Target, a bacterial GIY-YIG domain-containing protein: MSESRGCWYIYLIRCGDGSLYTGITTDVSRRLAEHRDTDGKGKGAKSLRGKQPLTIAFSTTVGSRSAALKIEYAIKQLGKADKEALLSQQLDLDTLKSLSQSDE

Starting binder: NQAAIIATQEKIIMTWVAIRLRKRALREGTARKEFGVSPSELRRIVKRLKRRLRNLFKRAIRLEEQ

All structures and effects here are computed predictions, and none is confirmed by experiment.

## Step 1: E10D and L21V

In binder helix 1, E10 lies against target A67 and I71 and forms a salt bridge with K70, while L21 rests on target Q77 and L78. The predicted effect of E10D with L21V on binding is detrimental.

D10 touches target V62 and I71 but loses the salt bridge, and V21 keeps only target Q77. Both side chains may be too short, though their effects cannot be separated. Neither is kept.

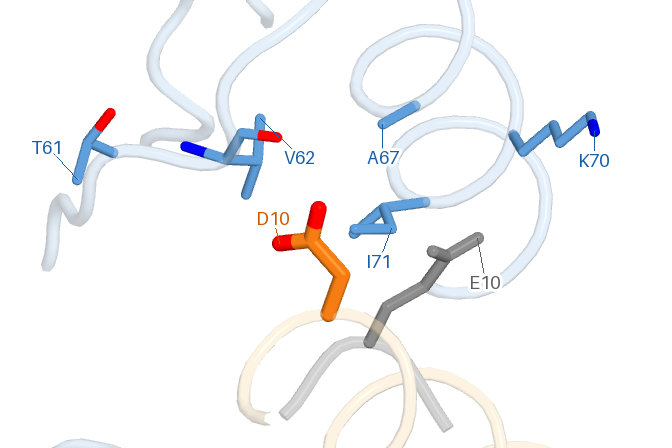
E10D near target V62, A67, K70 and I71, with the old side chain gray, the new one orange and target residues blue. Throughout, dashed lines are the polar contacts of just the one model drawn; the text goes by what most predictions agree on, which may be fewer bonds.

## Step 2: R24Y

Binder R24, in helix 1, grazes target Q77, L78, G79 and D82. With R24Y, the predicted association seems to deteriorate sharply.

The variant has no reliable placement on the target. A rigid ring may suit this partly polar patch less than a flexible, positive arginine.

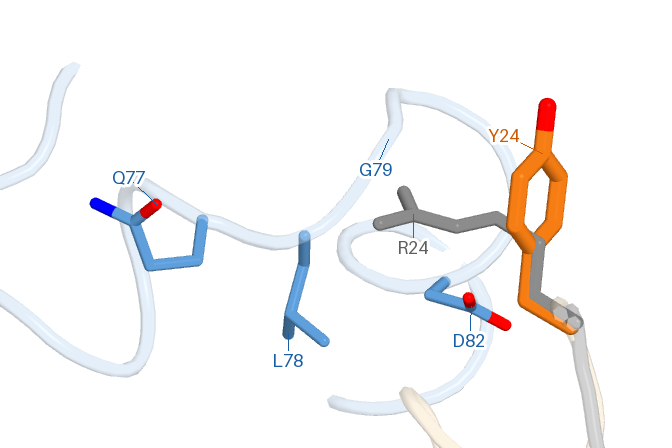
R24Y overlaid on the working design's pose, near target Q77, L78, G79 and D82.

## Step 3: V17Y

Binder V17, in helix 1, sits against target A74 and L78. V17Y leaves predicted affinity greatly diminished versus the working design.

No dependable bound arrangement emerges. Tyrosine is probably too large for the hydrophobic space that valine fills.

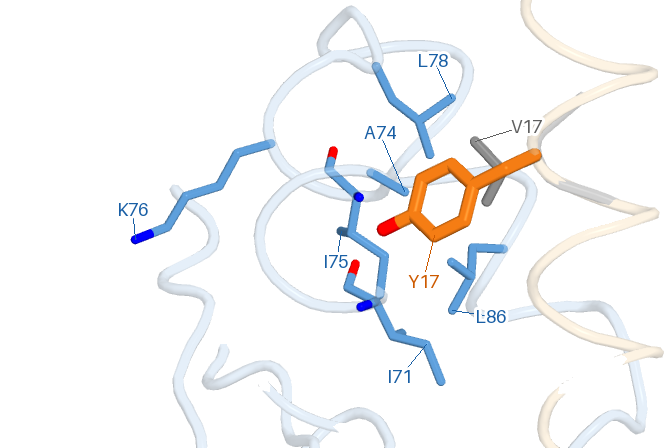
V17Y overlaid on the working design's pose, among target I71, A74, I75 and L78.

## Step 4: L21Q

Binder L21, which contacts target Q77 and L78, now changes alone. In the prediction, L21Q seems to hurt binding.

Q21 only brushes target L78. A polar amide likely covers this leucine less well than a branched hydrocarbon does.

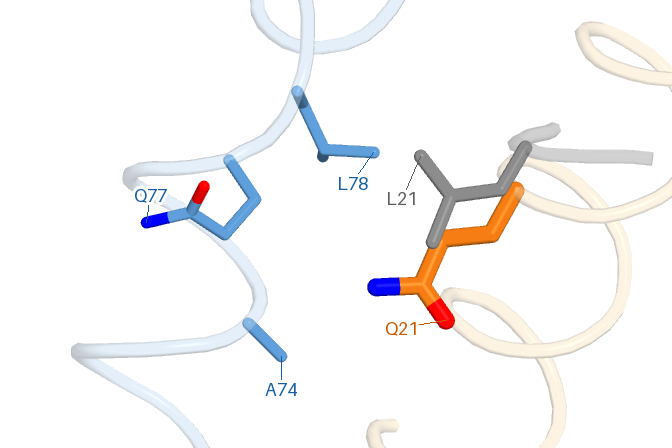
L21Q beside target A74, Q77 and L78.

## Step 5: E10K

This mutation reverses the charge of binder E10, the salt-bridge partner of target K70. Carrying E10K, the binder is predicted to bind far worse than the working design.

Its position on the target becomes uncertain. Repulsion from target K70 is plausible, and together with E10D this suggests that both charge and reach matter.

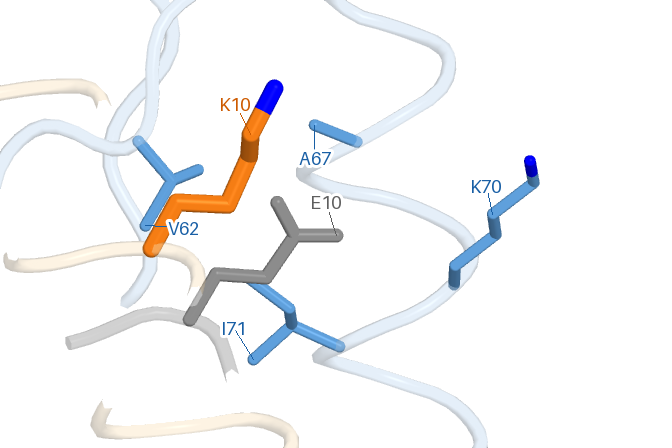
E10K with target V62, A67, K70 and I71.

## Step 6: L21Y and A60N

Binder L21 lies on target Q77 and L78, and A60, in binder helix 3, just reaches target L96. Following L21Y and A60N, the target is expected to be bound far more weakly than by the working design.

The complex is too uncertain for its contacts to be read. Either larger side chain could crowd the interface.

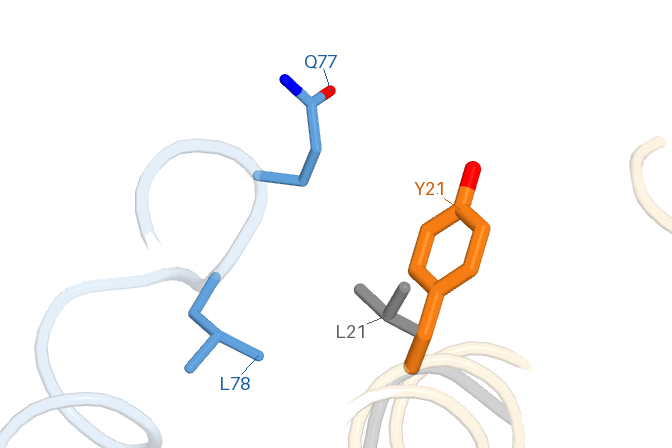
L21Y overlaid on the working design's pose, beside target Q77 and L78.

## Step 7: Q9K and E64Q

Binder Q9, in helix 1, hydrogen-bonds to the backbone of target L91 and touches L93. Binder E64, in helix 3, leans on target K97. The computed effect of Q9K with E64Q on binding is favorable.

K9 keeps target L93 and hydrogen-bonds to T60 and the T61 backbone. Q64 hydrogen-bonds to the target D94 backbone and touches L96. Binder I12 and I13 gain target L93 as binder I5 loses it, and binder W16 adds a hydrogen bond to target Q89. The new bonds may seat the helices better, but neither mutation can be credited alone. Both enter the working design.

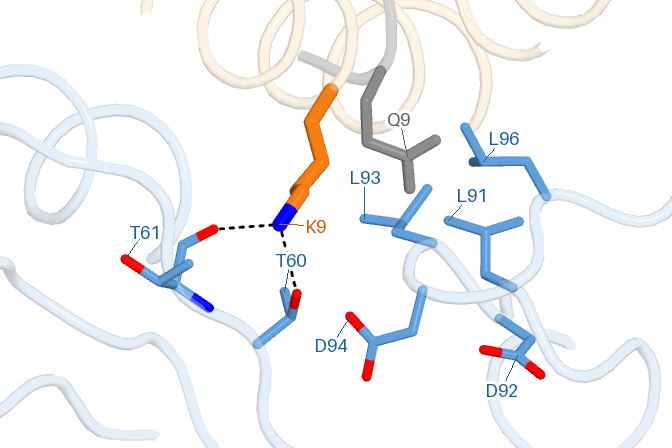
Q9K among target T60, T61, L91 and L93.

## Step 8: A60L and Q64L

Binder A60 and Q64 both contact target L96, and Q64 also bonds to the target D94 backbone. With A60L and Q64L, the modelled association seems to deteriorate markedly.

L60 stays on target L96, while L64 only skims D94 and L96. Binder K9 loses both hydrogen bonds, suggesting that changes on helix 3 shift helix 1 too.

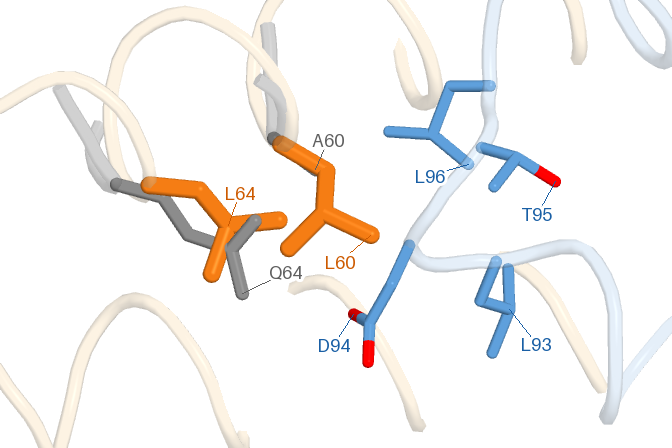
A60L and Q64L near target L93, D94 and L96.

## Step 9: A60L

Binder A60, against target L96, now changes alone. After A60L, predicted affinity is diminished versus the working design.

L60 touches target L93 as well as L96, yet binder K9 again loses both hydrogen bonds. The extra bulk may wedge the binder out of position. The drop is smaller than in step 8, so Q64L appears to add harm in that pairing.

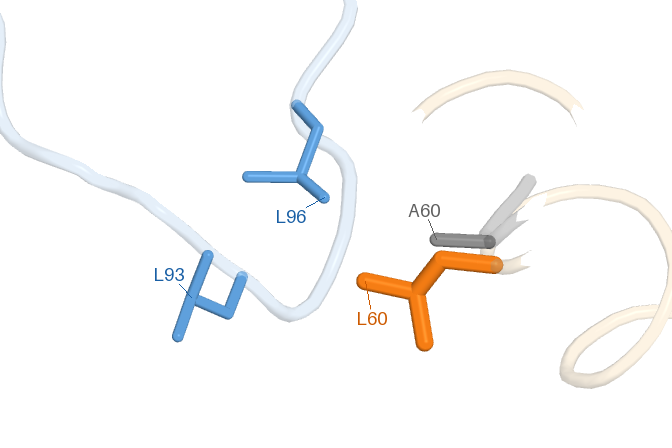
A60L beside target L93 and L96.

## Step 10: R24Y

In the current working design, binder R24 hydrogen-bonds to the backbone of target Q77. As modelled, R24Y seems to hurt binding badly.

Y24 finds no lasting partner, and binder K9, W16 and I61 each lose a contact. Both tests of this mutation suggest that tyrosine cannot replace arginine's flexible polar reach.

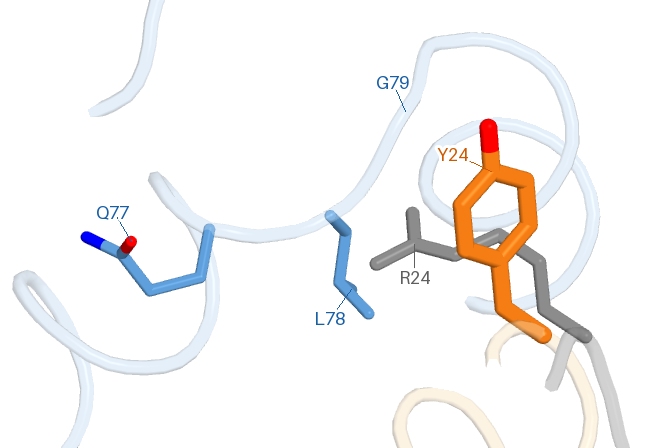
R24Y near target Q77, L78 and G79.

## Step 11: A18E and Q64L

Binder A18, in helix 1, has no stable target contact, while Q64 engages target D94 and L96. Carrying A18E and Q64L, the binder is expected to bind worse than the working design.

E18 also lacks a partner, and L64 moves to target L93. Binder I12 and I13 lose that residue, and I13 trades target I71 for L91. L64 may compete for target L93, though a cost from A18E remains possible.

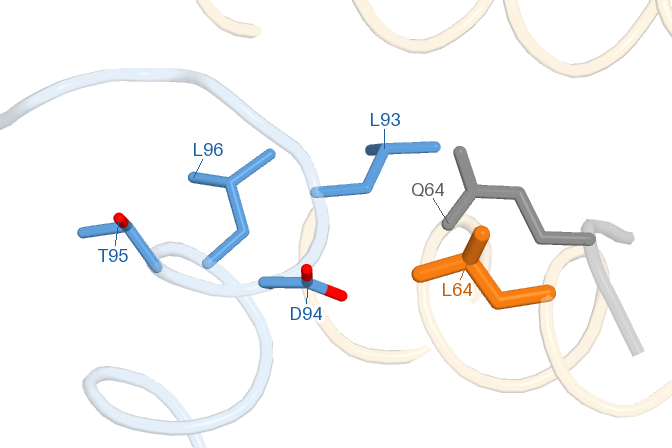
Q64L with target L93, D94 and L96.

## Step 12: Q64V

This mutation replaces binder Q64, which bonds to the target D94 backbone and touches L96. Following Q64V, the target is predicted to be bound about as well as by the working design.

V64 makes no persistent contact, so the glutamine's interactions look dispensable. Leucine's apparent cost may therefore come from intruding on its neighbors. The working design keeps Q64.

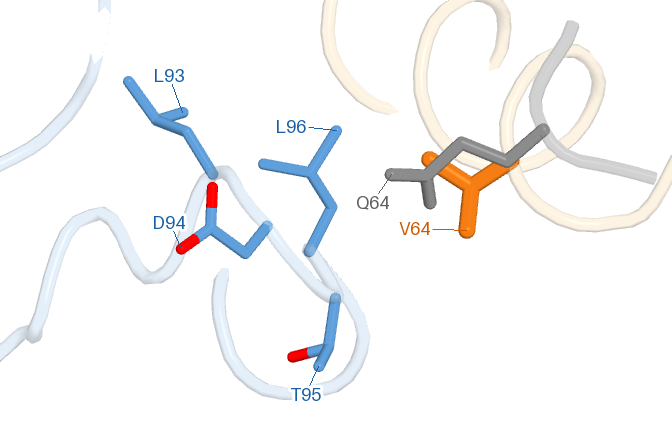
Q64V near target L93, D94 and L96.

## Step 13: M14V and I61L

Binder M14, in helix 1, spans target K70, I71 and A74, and binder I61, in helix 3, meets target L96. The predicted effect of M14V with I61L is strongly detrimental to binding.

V14 reaches only target I71, while L61 touches target L96 and K97. Binder K9 loses its backbone bond, and I12 and I13 leave target L93. Losing methionine's length is a plausible cause, but it is not isolated.

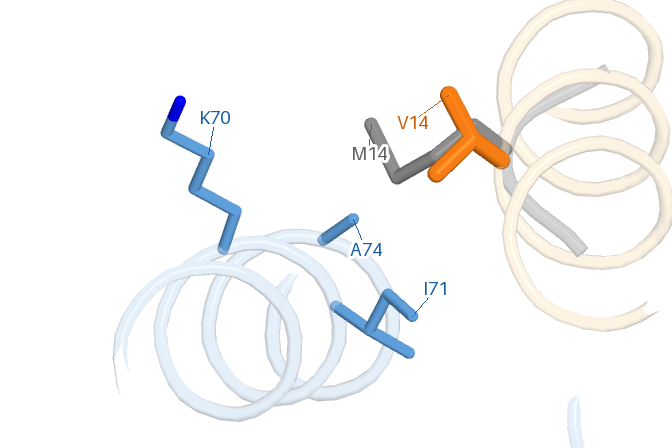
M14V beside target K70, I71 and A74.

## Step 14: I13V and R27M

In binder helix 1, I13 contacts target I71 and L93, and R27 lightly touches target D82. With I13V and R27M, the computed association seems to deteriorate severely.

No trustworthy complex is available to explain why. Reduced hydrophobic filling or a lost positive charge near target D82 could contribute.

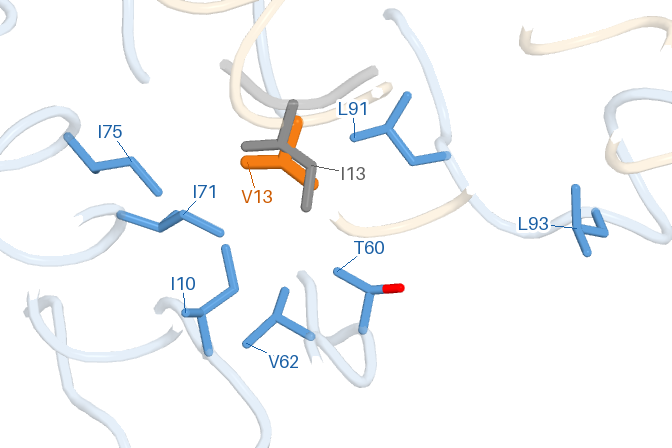
I13V among target V62, I71, L91 and L93.

## Step 15: F57R

Binder F57, in helix 3, rests on target L96 and L99. After F57R, predicted affinity is improved over the working design.

R57 keeps both leucine contacts and adds a hydrogen bond to target Q89. Its hydrocarbon stem likely stands in for the ring while its tip supplies the bond. This apparently outweighs binder K9 losing target T61 and L93, and binder I13 losing target I71. F57R joins the working design.

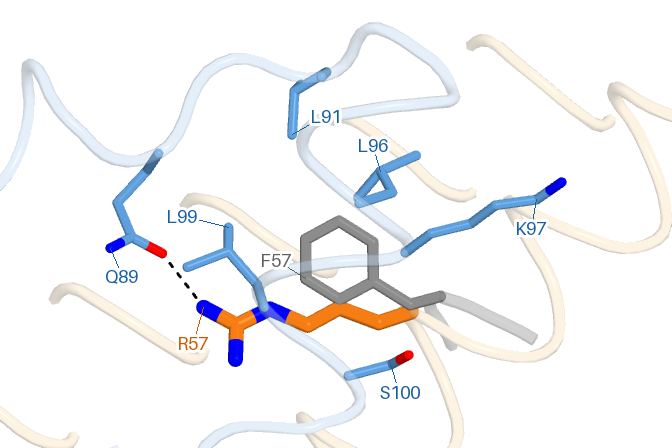
F57R with target Q89, L96 and L99.

## Step 16: M14T and R57I

Binder M14 covers target K70, I71 and A74, while R57 engages target Q89, L96 and L99. In the prediction, M14T with R57I seems to hurt binding greatly.

T14 retains only target I71, I57 retains only target L96, and binder E10 loses its salt bridge. Both β-branched replacements probably lack reach, though their shares of the loss are unknown. Neither is kept.

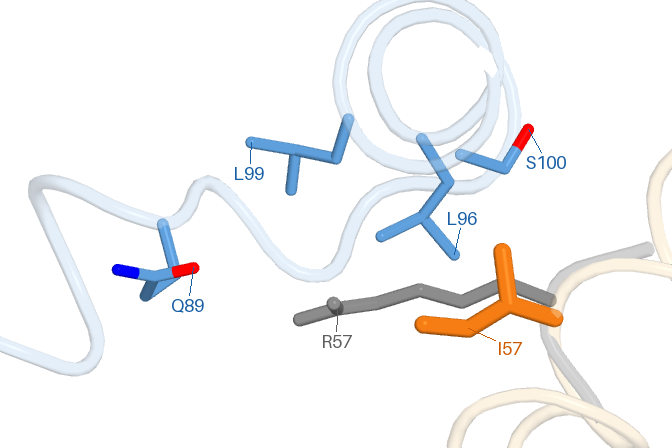
R57I near target Q89, L96 and L99.

## The final design

The best design carries Q9K, F57R and E64Q and is predicted to bind far better than the starting binder, in a confidently modelled complex.

Final sequence: NQAAIIATKEKIIMTWVAIRLRKRALREGTARKEFGVSPSELRRIVKRLKRRLRNLRKRAIRLQEQ

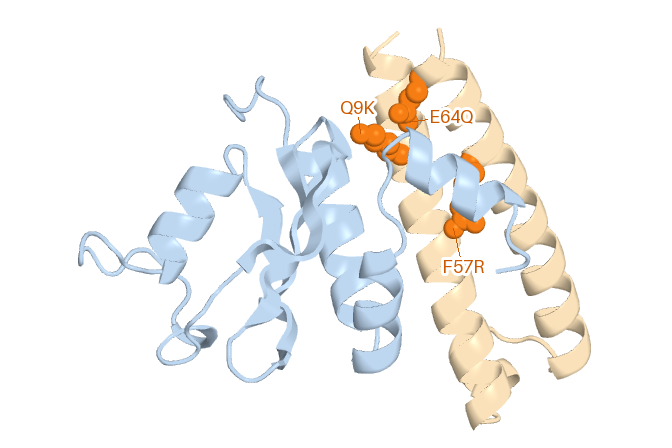
The final complex, with the target pale blue, the binder pale orange and the side chains from Q9K, F57R and E64Q as orange spheres.

## What this target wants

The predictions favor a hydrophobic stripe along binder helix 1. It includes I13 near target L91, a long M14 across target K70, I71 and A74, and W16 on target A85, L86 and Q89. A compact V17 and a nonpolar L21 cover target L78.

Long charged side chains are favored around that stripe: binder K9 reaches target T60, E10 pairs with target K70, R20 pairs with target D82, and R24 bonds to the target Q77 backbone. The roles of W16 and R20 rest on modelled contacts alone.

On helix 3, the predictions favor arginine at 57, which combines packing and hydrogen bonding, and a small residue at 60 beside I61. Position 64 accepts glutamine or valine. They disfavor tyrosine at 17 or 24, lysine at 10, glutamine at 21, and leucine at 60 and probably 64. Shorter side chains at 10, 13 and 14 also look risky, though that evidence comes only from paired mutations.